# Designing a minibinder against ribosomal protein uL18

The surface that this binder covers is rich in positive charge. It belongs to the large ribosomal subunit protein uL18 from Candidatus Wolfebacteria, a protein that sits on ribosomal RNA. Arginines and lysines crowd the strands and loops of the site, a few greasy side chains lie among them, and a handful of acids interrupt the basic character. The binder is a 93-residue minibinder. Nothing described here has been made or tested in a laboratory: structures and binding effects alike are computed predictions.

Target sequence: MSKILNKKRDSRKKRVRAKIFGTAQKPRVSVFKSNRNVLIQVIDDDTQKTIISVSKKNIEKSSPKKEEIFEKIGESLAAGLKSKKIGQAVLDRGQYKYHGSIKKIAEAMRKSGIRV

Starting binder sequence: QEYDFDELQEPNPDIYYYDEEKGLDVRLRFSRNGLVSVLFAKDDDTIINIMASKDEDGKLFVRVLVDGEEVSATQVADYDAALALIKALFAAQ

Predicted starting complex, target first:
């Protein structure tokens, strides 16, 4: 694997997560969390296109039950990917640990047939 | 400042930092064309994405999305103009 040239951006104050790159056939699942919301973007980094965007807040509005909200987010992402004939993605957890909401989203995508 | 919006970078999908002046966790996305997205949450809730993208005719826009849904689009001539507008829109936050 080629090594990406490291710029002088290594700072103890800011930690840039190891680079994960999405393509049209295996897009990047990017997670942004706030205290009350989550936005998931599925990104083709080659073309700079966001293929799918799902927020917790919008899923909550369209769901009569609040239970399993992160599972519903994962199901929505998987449905969108399937409709575009994309069967796999790479998870970019960014600065977040793989547990809680991120784990639930990823597992729901897997249960819905997406290789993550 | 550790991240300069004007500096060109190798394609790095996302860069995270905390903007102490605004009190915001910010995600930047860079492409070969420079900065293409500034994403943050207002009031720990509403997620704003100020981004540059081309339409199907190749025209370049700076778009503002709220919780993943586009609320405005402003055509710009090039990525230098896109950067200037992204910076102005974020500064107004």
């Amino acid at each position: 694997m080629s090594k990406i040239l490291n710029k002088k951006r290594d700072s103890r104050k800011k930690r840039v997560r190891a680079k994960i790159f999405g393509t049209a056939q295996k897009p990047r699942v990017s997670v942004f969390k706030s205290n009350r919301n989550v936005l998931i973007q599925v990104i083709d980094d080659d073309t700079q296109k966001t293929i799918i965007s799902v927020s917790k807040k919008n899923i909550e509005k369209s769901s009569p039950k609040k239970e399993e909200i992160f599972e519903k987010i994962g199901e929505s992402l998987a449905a969108g990917l399937k409709s575009k004939k994309i069967g796999q993605a790479v998870l970019d957890r960014g600065q977040y640990k793989y547990h809680g909401s991120i784990k639930k989203i990823a597992e729901a995508m897997r249960k819905s047939g997406i290789r993550v | 400042q550790e991240y300069d919006f004007d500096e060109l970078q190798e394609p790095n999908p996302d860069i995270y930092y905390y903007d102490e002046e605004k009190g915001l966790d910010v995600r930047l996305r860079f492409s070969r064309n420079g900065l293409v997205s500034v994403l943050f949450a207002k009031d720990d809730d509403t997620i704003i994405n100020i981004m540059a993208s081309k339409d199907e005719d190749g025209k370049l826009f700076v778009r503002v999305l709220v919780d993943g849904e586009e609320v405005s689009a402003t055509q710009v001539a090039d990525y230098d103009a896109a950067l200037a507008l992204i910076k102005a829109l974020f500064a107004a936050q």

On the target, Arg12, Lys13, Lys14, Arg15, Arg17, Lys19 and Arg28 form a basic stretch, and Lys49 and Lys57 add more positive charge. Phe32, Val38 and Leu39 make a hydrophobic patch, while Asp45, Asp46 and Asp92 are the acids. In the starting model, the binder's Asp14 forms a salt bridge with the target's Arg28, its Asp45 pairs with the target's Arg36 and Lys57, and its Ile47 rests on the hydrophobic patch.

Each mutant below is compared with the parent, meaning the best design up to that point. Its mutations are carried forward only when it becomes the new parent.

## 1. Leucine in place of Phe40

This mutant has leucine in place of Phe40, on the binder's third strand. Predicted binding is reduced, and the parent stays. In the parent, Phe40 makes only slight contact with the target's Phe32, and Leu40 does no more. The binder shifts in the model, and the hydrogen bond between its Asp14 and the target's Ser30 disappears. Leucine is greasy but has no aromatic ring, which may matter here, although such a light contact explains the loss only in part.

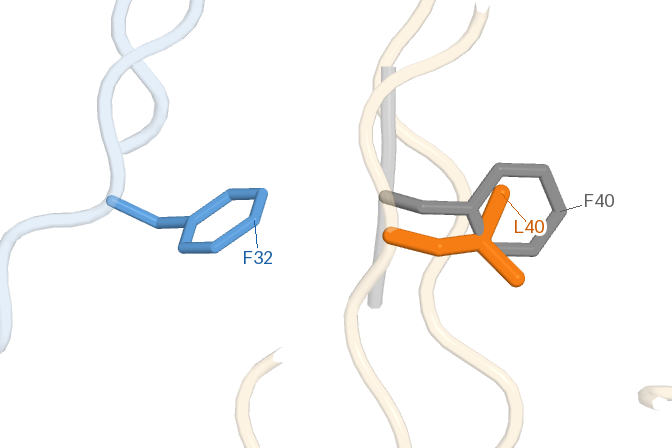
Leucine in place of the binder's Phe40, with the target's Phe32; the old side chain is gray, the new one orange and the target's residue blue. The close-ups each come from a single predicted structure, whose polar contacts are dashed; the text follows the consensus of the predictions, so the two can differ.

## 2. Tyrosine in place of Asn12, methionine in place of Phe40

One mutation falls in the loop before the first strand, the other on strand 3. Together they are predicted to be damaging, and the parent is kept. Asn12 lies against the target's Lys19, whereas Tyr12 finds no lasting partner. Met40 touches Phe32 as lightly as phenylalanine did.

The shifted pose gains some contacts, including the binder's Leu39 against the target's Leu39 and Ala41 against Phe32. It loses the Asp14 bond to Ser30 and the packing of Tyr16 on Gly94. The lost contact with Lys19 probably contributes, but the two mutations cannot be separated.

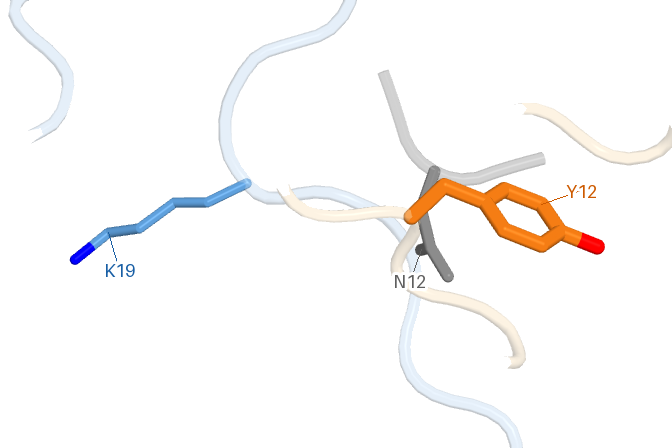
Tyrosine in place of the binder's Asn12, with the target's Lys19.

## 3. Asparagine in place of Arg32, isoleucine in place of Ala41

Here a loop arginine and a small strand 3 residue change together. The predicted effect is strongly negative, so the parent remains. Arg32 lies near the target's Asp46, and Ala41 lightly touches Phe32 and Ser34. The mutant's modelled pose is too uncertain for its new contacts to be read. Asparagine removes a positive charge near an acid, and isoleucine adds bulk at a close approach; either could plausibly hurt, and nothing here tells them apart.

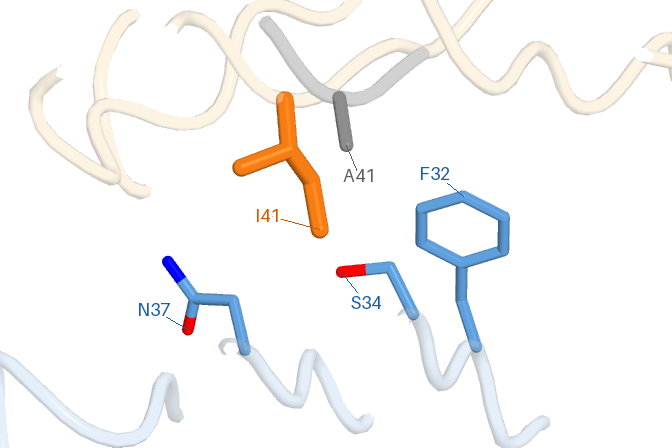
Isoleucine in place of the binder's Ala41, with the target's Phe32, Ser34 and Asn37.

## 4. Methionine in place of Leu8, valine in place of Thr46

Leu8 is in the N-terminal loop and Thr46 on strand 4. Predicted binding drops sharply, and neither mutation is kept. Leu8 has no lasting contact with the target, while Thr46 hydrogen-bonds to the target's Lys57. Valine is close to threonine in size but lacks the hydroxyl, so its side chain cannot make that bond. This is a reasonable suspect rather than a proven cause, since the mutant has no trustworthy pose and Leu8 changed as well.

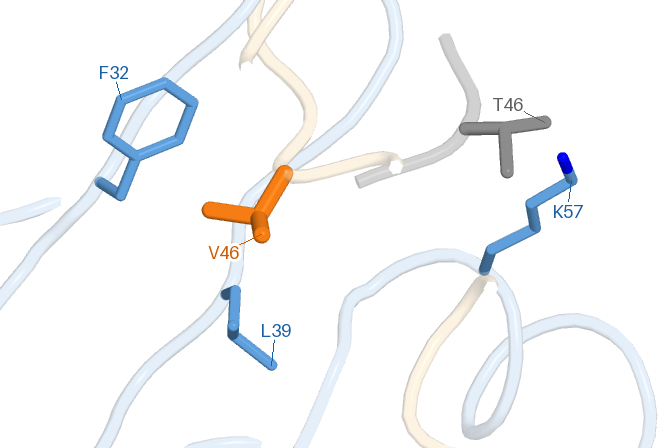
Valine in place of the binder's Thr46, laid onto the earlier design's pose, with the target's Phe32, Leu39 and Lys57.

## 5. Aspartate in place of Glu7

This mutation, in the N-terminal loop, keeps the negative charge on a shorter side chain. Predicted binding is essentially unchanged, and the parent stays in place. Glu7 forms a salt bridge with the target's Arg9; in the shifted model, Asp7 merely grazes Arg17. The charge still lies near a basic residue, which may be why so little is lost.

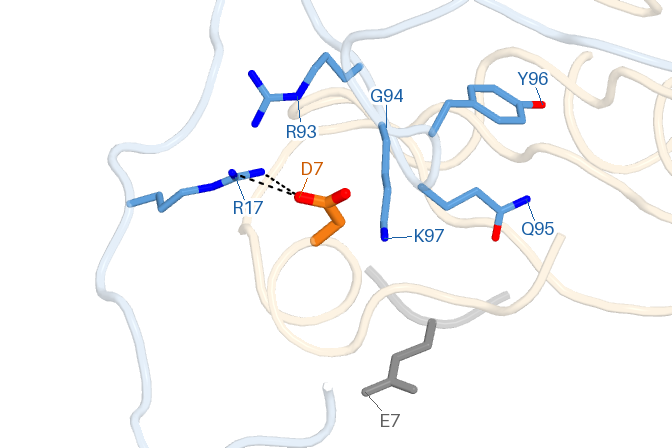
Aspartate in place of the binder's Glu7, the old binder laid onto the new pose, with the target's Arg17, Arg93, Gly94, Gln95, Tyr96 and Lys97.

## 6. Arginine in place of Leu24

Position 24 is on strand 2, and a greasy side chain gives way to a charged one. Predicted binding is improved, so this mutant becomes the parent and Arg24 is carried forward. Neither leucine nor arginine has a lasting contact with the target.

The model does shift, gaining a hydrogen bond from the binder's Asn49 to the target's Gln41 and another from the backbone of Asp67 to Ser55. These accompany the improvement, but the contacts do not show how Arg24 would bring them about.

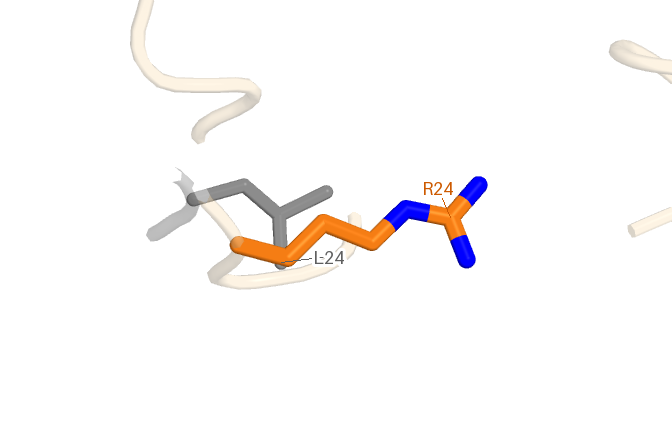
Arginine in place of the binder's Leu24, with no target residue close enough to be drawn.

## 7. Tyrosine in place of Glu7

Position 7 changes again, this time from an acid to a large aromatic residue. The mutation is predicted to be tolerated, without gain, and the parent is retained. In the current parent, Glu7 no longer has a steady partner. Tyr7 packs against the target's Lys3 in a shifted pose. One new contact near the chain end seems to be worth little, perhaps because the loop can settle in several ways.

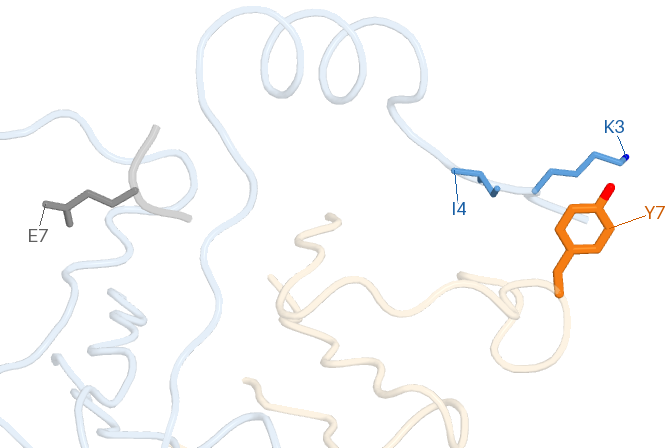
Tyrosine in place of the binder's Glu7, the old binder laid onto the new pose, with the target's Lys3 and Ile4.

## 8. Methionine in place of Phe5, isoleucine in place of Leu39

The first mutation is in the N-terminal loop, the second on strand 3. Predicted binding is about level with the parent, which stays. Phe5 only brushes the target's Lys13, and Met5 loses even that. Ile39 packs on the target's Phe32 just as Leu39 did, as expected for two greasy side chains of equal size. Two hydrogen bonds vanish, from Thr46 to Lys57 and from the backbone of Asp67 to Asn58, without a visible penalty.

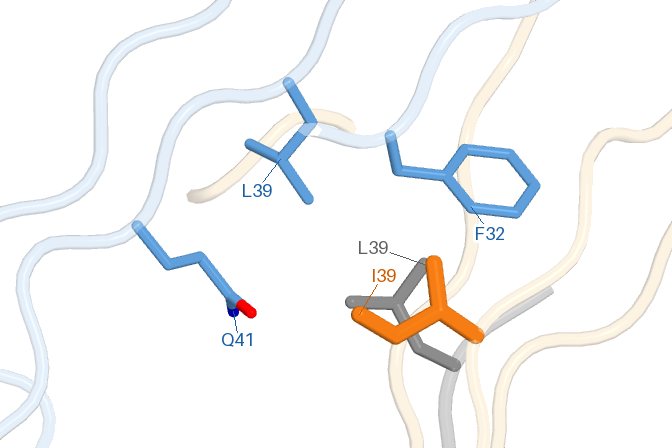
Isoleucine in place of the binder's Leu39, with the target's Phe32, Leu39 and Gln41.

## 9. Phenylalanine in place of Pro13, leucine in place of Ala41

Pro13 sits in the loop leading into strand 1, and Ala41 on strand 3. The pair is predicted to be severely damaging, and the parent is unchanged. Pro13 lightly touches the target's Lys19 and Arg28, and Ala41 touches Phe32 and Ser34. The mutant yields no dependable pose. Both mutations put a much bulkier side chain where the binder already meets the target, so crowding is a fair guess, though not one that can be assigned to either position.

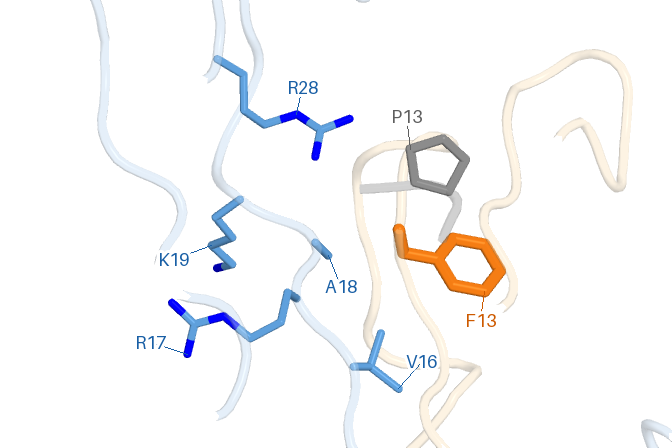
Phenylalanine in place of the binder's Pro13, with the target's Val16, Arg17, Ala18, Lys19 and Arg28.

## 10. Glycine in place of Asp4, glutamate in place of Leu8

Both mutations lie in the N-terminal loop. Together they leave predicted binding unchanged, and the parent carries on. None of the four side chains involved, old or new, holds a steady contact with the target. The pose shifts, and a backbone-to-backbone hydrogen bond appears between the binder's Asp44 and the target's Asn35. With so little contact at either position, a neutral result is unsurprising.

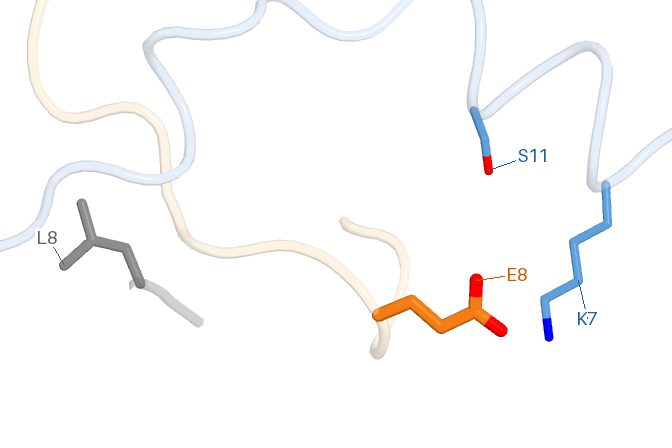
Glutamate in place of the binder's Leu8, the old binder laid onto the new pose, with the target's Lys7 and Ser11.

## 11. Serine in place of Asp14, lysine in place of Arg29, tyrosines in place of Ile47 and Ala52

Four mutations fall on strands 1, 2 and 4. Predicted binding is greatly reduced, and all four are dropped. Asp14 has a salt bridge with the target's Arg28, though it also lies near the like-charged Asp92. Arg29 packs on Ile43 and hydrogen-bonds to Gln48. Ile47 covers Phe32, Asn37, Val38 and Leu39, while Ala52 just reaches Gln48.

No reliable pose emerges for the mutant. Losing an acid that faces arginine and enlarging a well-packed isoleucine are both likely harms, but their shares are unknown.

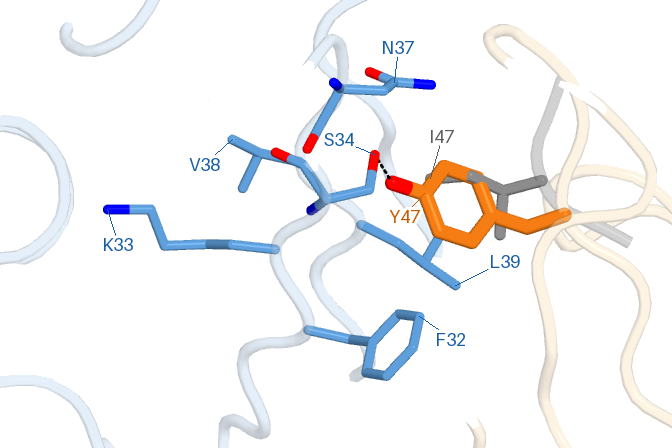
Tyrosine in place of the binder's Ile47, with the target's Phe32, Lys33, Ser34, Asn37, Val38 and Leu39.

## 12. Leucine in place of Phe90

Phe90 lies on the binder's helix. The mutation is predicted to be neutral, and the parent stays. Neither side chain has a steady contact with the target, although the pose moves somewhat. One greasy residue replaces another away from the interface, which fits the flat result.

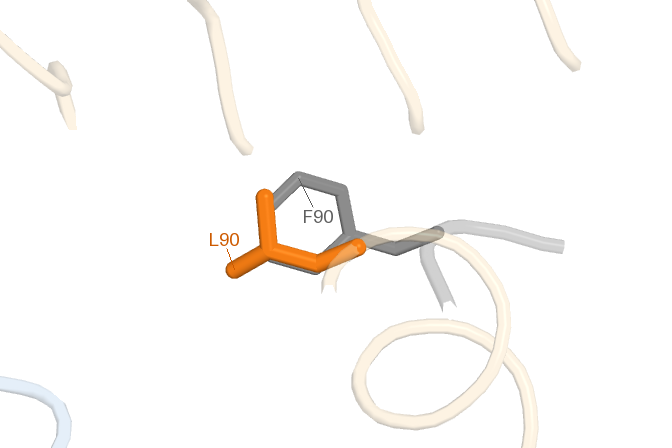
Leucine in place of the binder's Phe90, with no target residue close enough to be drawn.

## 13. Threonine in place of Pro13, aspartate in place of Glu56

These are two loop mutations. The pair is predicted to be advantageous; the mutant becomes the parent, and Thr13 and Asp56 are carried forward. Pro13 only skimmed Lys19 and Arg28, but Thr13 packs on the target's Arg15. Glu56 had no partner, while Asp56 forms a salt bridge with the target's Lys49.

Glu10 now pairs with Arg17, Asp14 makes a backbone-to-backbone hydrogen bond with Val16, and Tyr16 packs on Val16. In exchange, Asp14 gives up its salt bridge with Arg28, and Arg29 its contacts with Ile43 and Gln48. The extra pairing of opposite charges probably helps, but credit cannot be divided between the mutations.

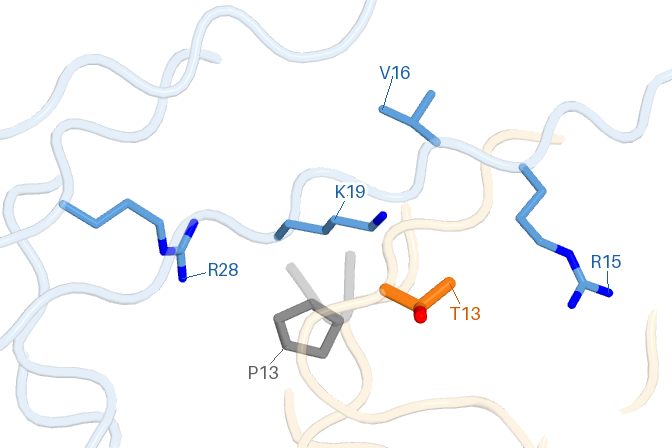
Threonine in place of the binder's Pro13, with the target's Arg15, Val16, Lys19 and Arg28.

## 14. Histidine in place of Arg27, tyrosine in place of Asp56

Arg27 is on strand 2, and Asp56 is the loop acid just introduced. Predicted binding is unchanged, so the parent keeps both original residues. Arg27 hydrogen-bonds to the target's Ser30 and to the backbone of Val31, and packs on Phe32; His27 retains only the packing. Tyr56 loses the salt bridge with Lys49.

Elsewhere, Arg29 loses its salt bridge with the target's Asp45, while Asp14 regains its own with Arg28. These gains may offset the losses, which would explain the level outcome.

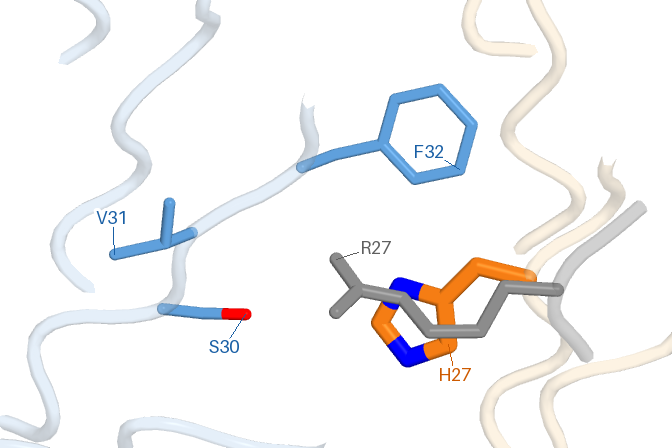
Histidine in place of the binder's Arg27, with the target's Ser30, Val31 and Phe32.

## 15. Threonine in place of Asp14, valine in place of Ile47

The mutations are on strands 1 and 4. Predicted binding is reduced, and the parent stands. Asp14 loses its backbone hydrogen bond with Val16, and Thr14 only brushes that residue. Val47 still packs on Phe32 and Leu39 but no longer on Asn37 or Val38, as its smaller size would suggest.

Salt bridges from Glu10 to Arg17 and from Arg29 to Asp92 also go, as does the bond between Thr46 and Lys57. Thr14 does remove a like charge near Asp92, but any relief there is evidently not enough.

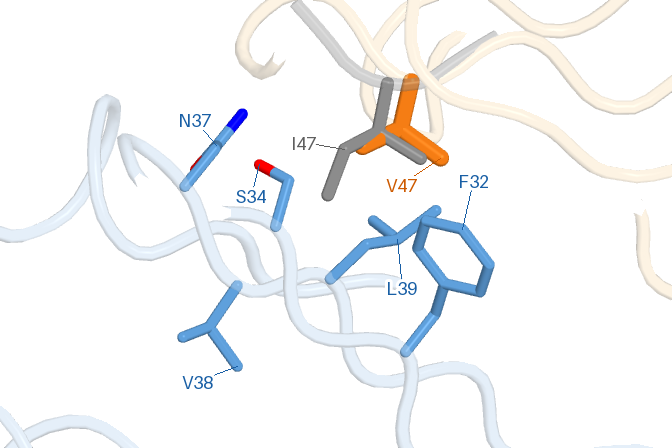
Valine in place of the binder's Ile47, with the target's Phe32, Ser34, Asn37, Val38 and Leu39.

## 16. Arginine in place of Phe30, threonines in place of Ser31 and Leu39, glutamate in place of Ala81

Three mutations are on strands 2 and 3, and the last is on the helix. The combination is predicted to improve binding; it becomes the parent, with all four mutations kept. Arg30 and Glu81, like the residues they replace, have no steady contact with the target. Thr31 packs on the target's Asp45, where Ser31 had only grazed Gln48. Thr39 still packs on Phe32 despite being more polar than leucine.

Asn12 now packs on Lys19 and bonds to it backbone to backbone, and Thr13 reaches Arg17. Val36 loses its packing on Gln48, and Asp43 a backbone hydrogen bond to Arg36. The gains near the basic loop may help, but no single mutation can be credited.

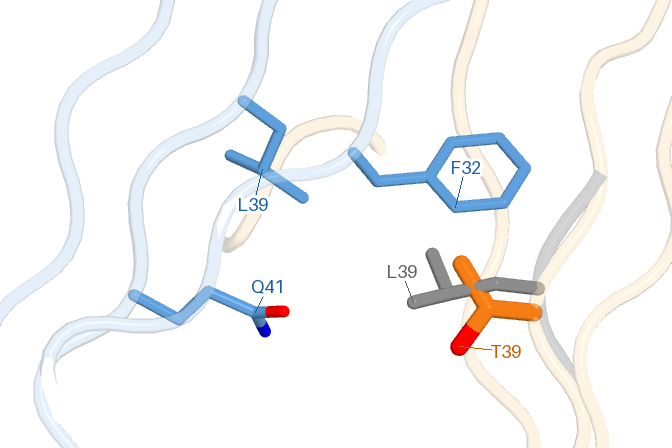
Threonine in place of the binder's Leu39, with the target's Phe32, Leu39 and Gln41.

## The final design

This last mutant is the best design overall, and its predicted binding is far better than the starting design's. It carries Thr13, Arg24, Arg30, Thr31, Thr39, Asp56 and Glu81.

Final binder sequence: QEYDFDELQEPNTDIYYYDEEKGRDVRLRRTRNGLVSVTFAKDDDTIINIMASKDDDGKLFVRVLVDGEEVSATQVADYDEALALIKALFAAQ

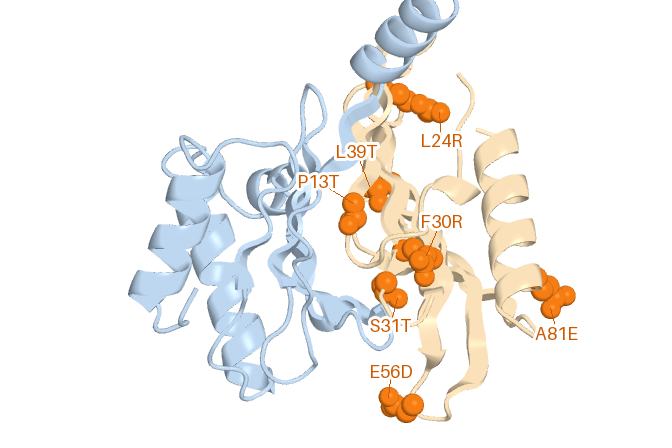
The whole final complex, with the target pale blue, the binder pale orange and the side chains that differ from the start shown as orange spheres.

## What this target wants from a binder

The predictions favor acids facing the target's basic residues. In the final model, Glu7 pairs with Lys13 and Arg15, Glu10 with Arg17, Glu20 with Arg12, Asp45 and Asp67 with Lys57, and Asp56 with Lys49. Not all matter equally: position 7 tolerates aspartate or tyrosine, and losing Asp56 alongside Arg27 costs nothing visible. Asp14 looks worth keeping, since both mutants that replace it fare worse, though always with other changes.

The hydrophobic patch favors a snug, greasy residue at position 47. Isoleucine covers it best, and the mutants with valine or tyrosine there do worse, again in combination. Position 39 is more forgiving: leucine, isoleucine and threonine all pack on Phe32. Phenylalanine is preferred at position 40, where leucine alone is damaging and methionine appears in a weaker pair.

Arginines suit the places near the target's acids, with Arg29 reaching Asp45 and Arg32 reaching Asp46. In the loop before strand 1, Asn12 and Thr13 fit closely against Lys19, Arg15 and Arg17.

What to avoid, on this evidence, is bulk at positions 13 and 41, and the loss of Thr46's hydroxyl, although each of these warnings comes from mutants with more than one change. Finally, Arg24 improves the prediction without touching the target, so a useful mutation need not lie at the interface, even when the contacts cannot say why.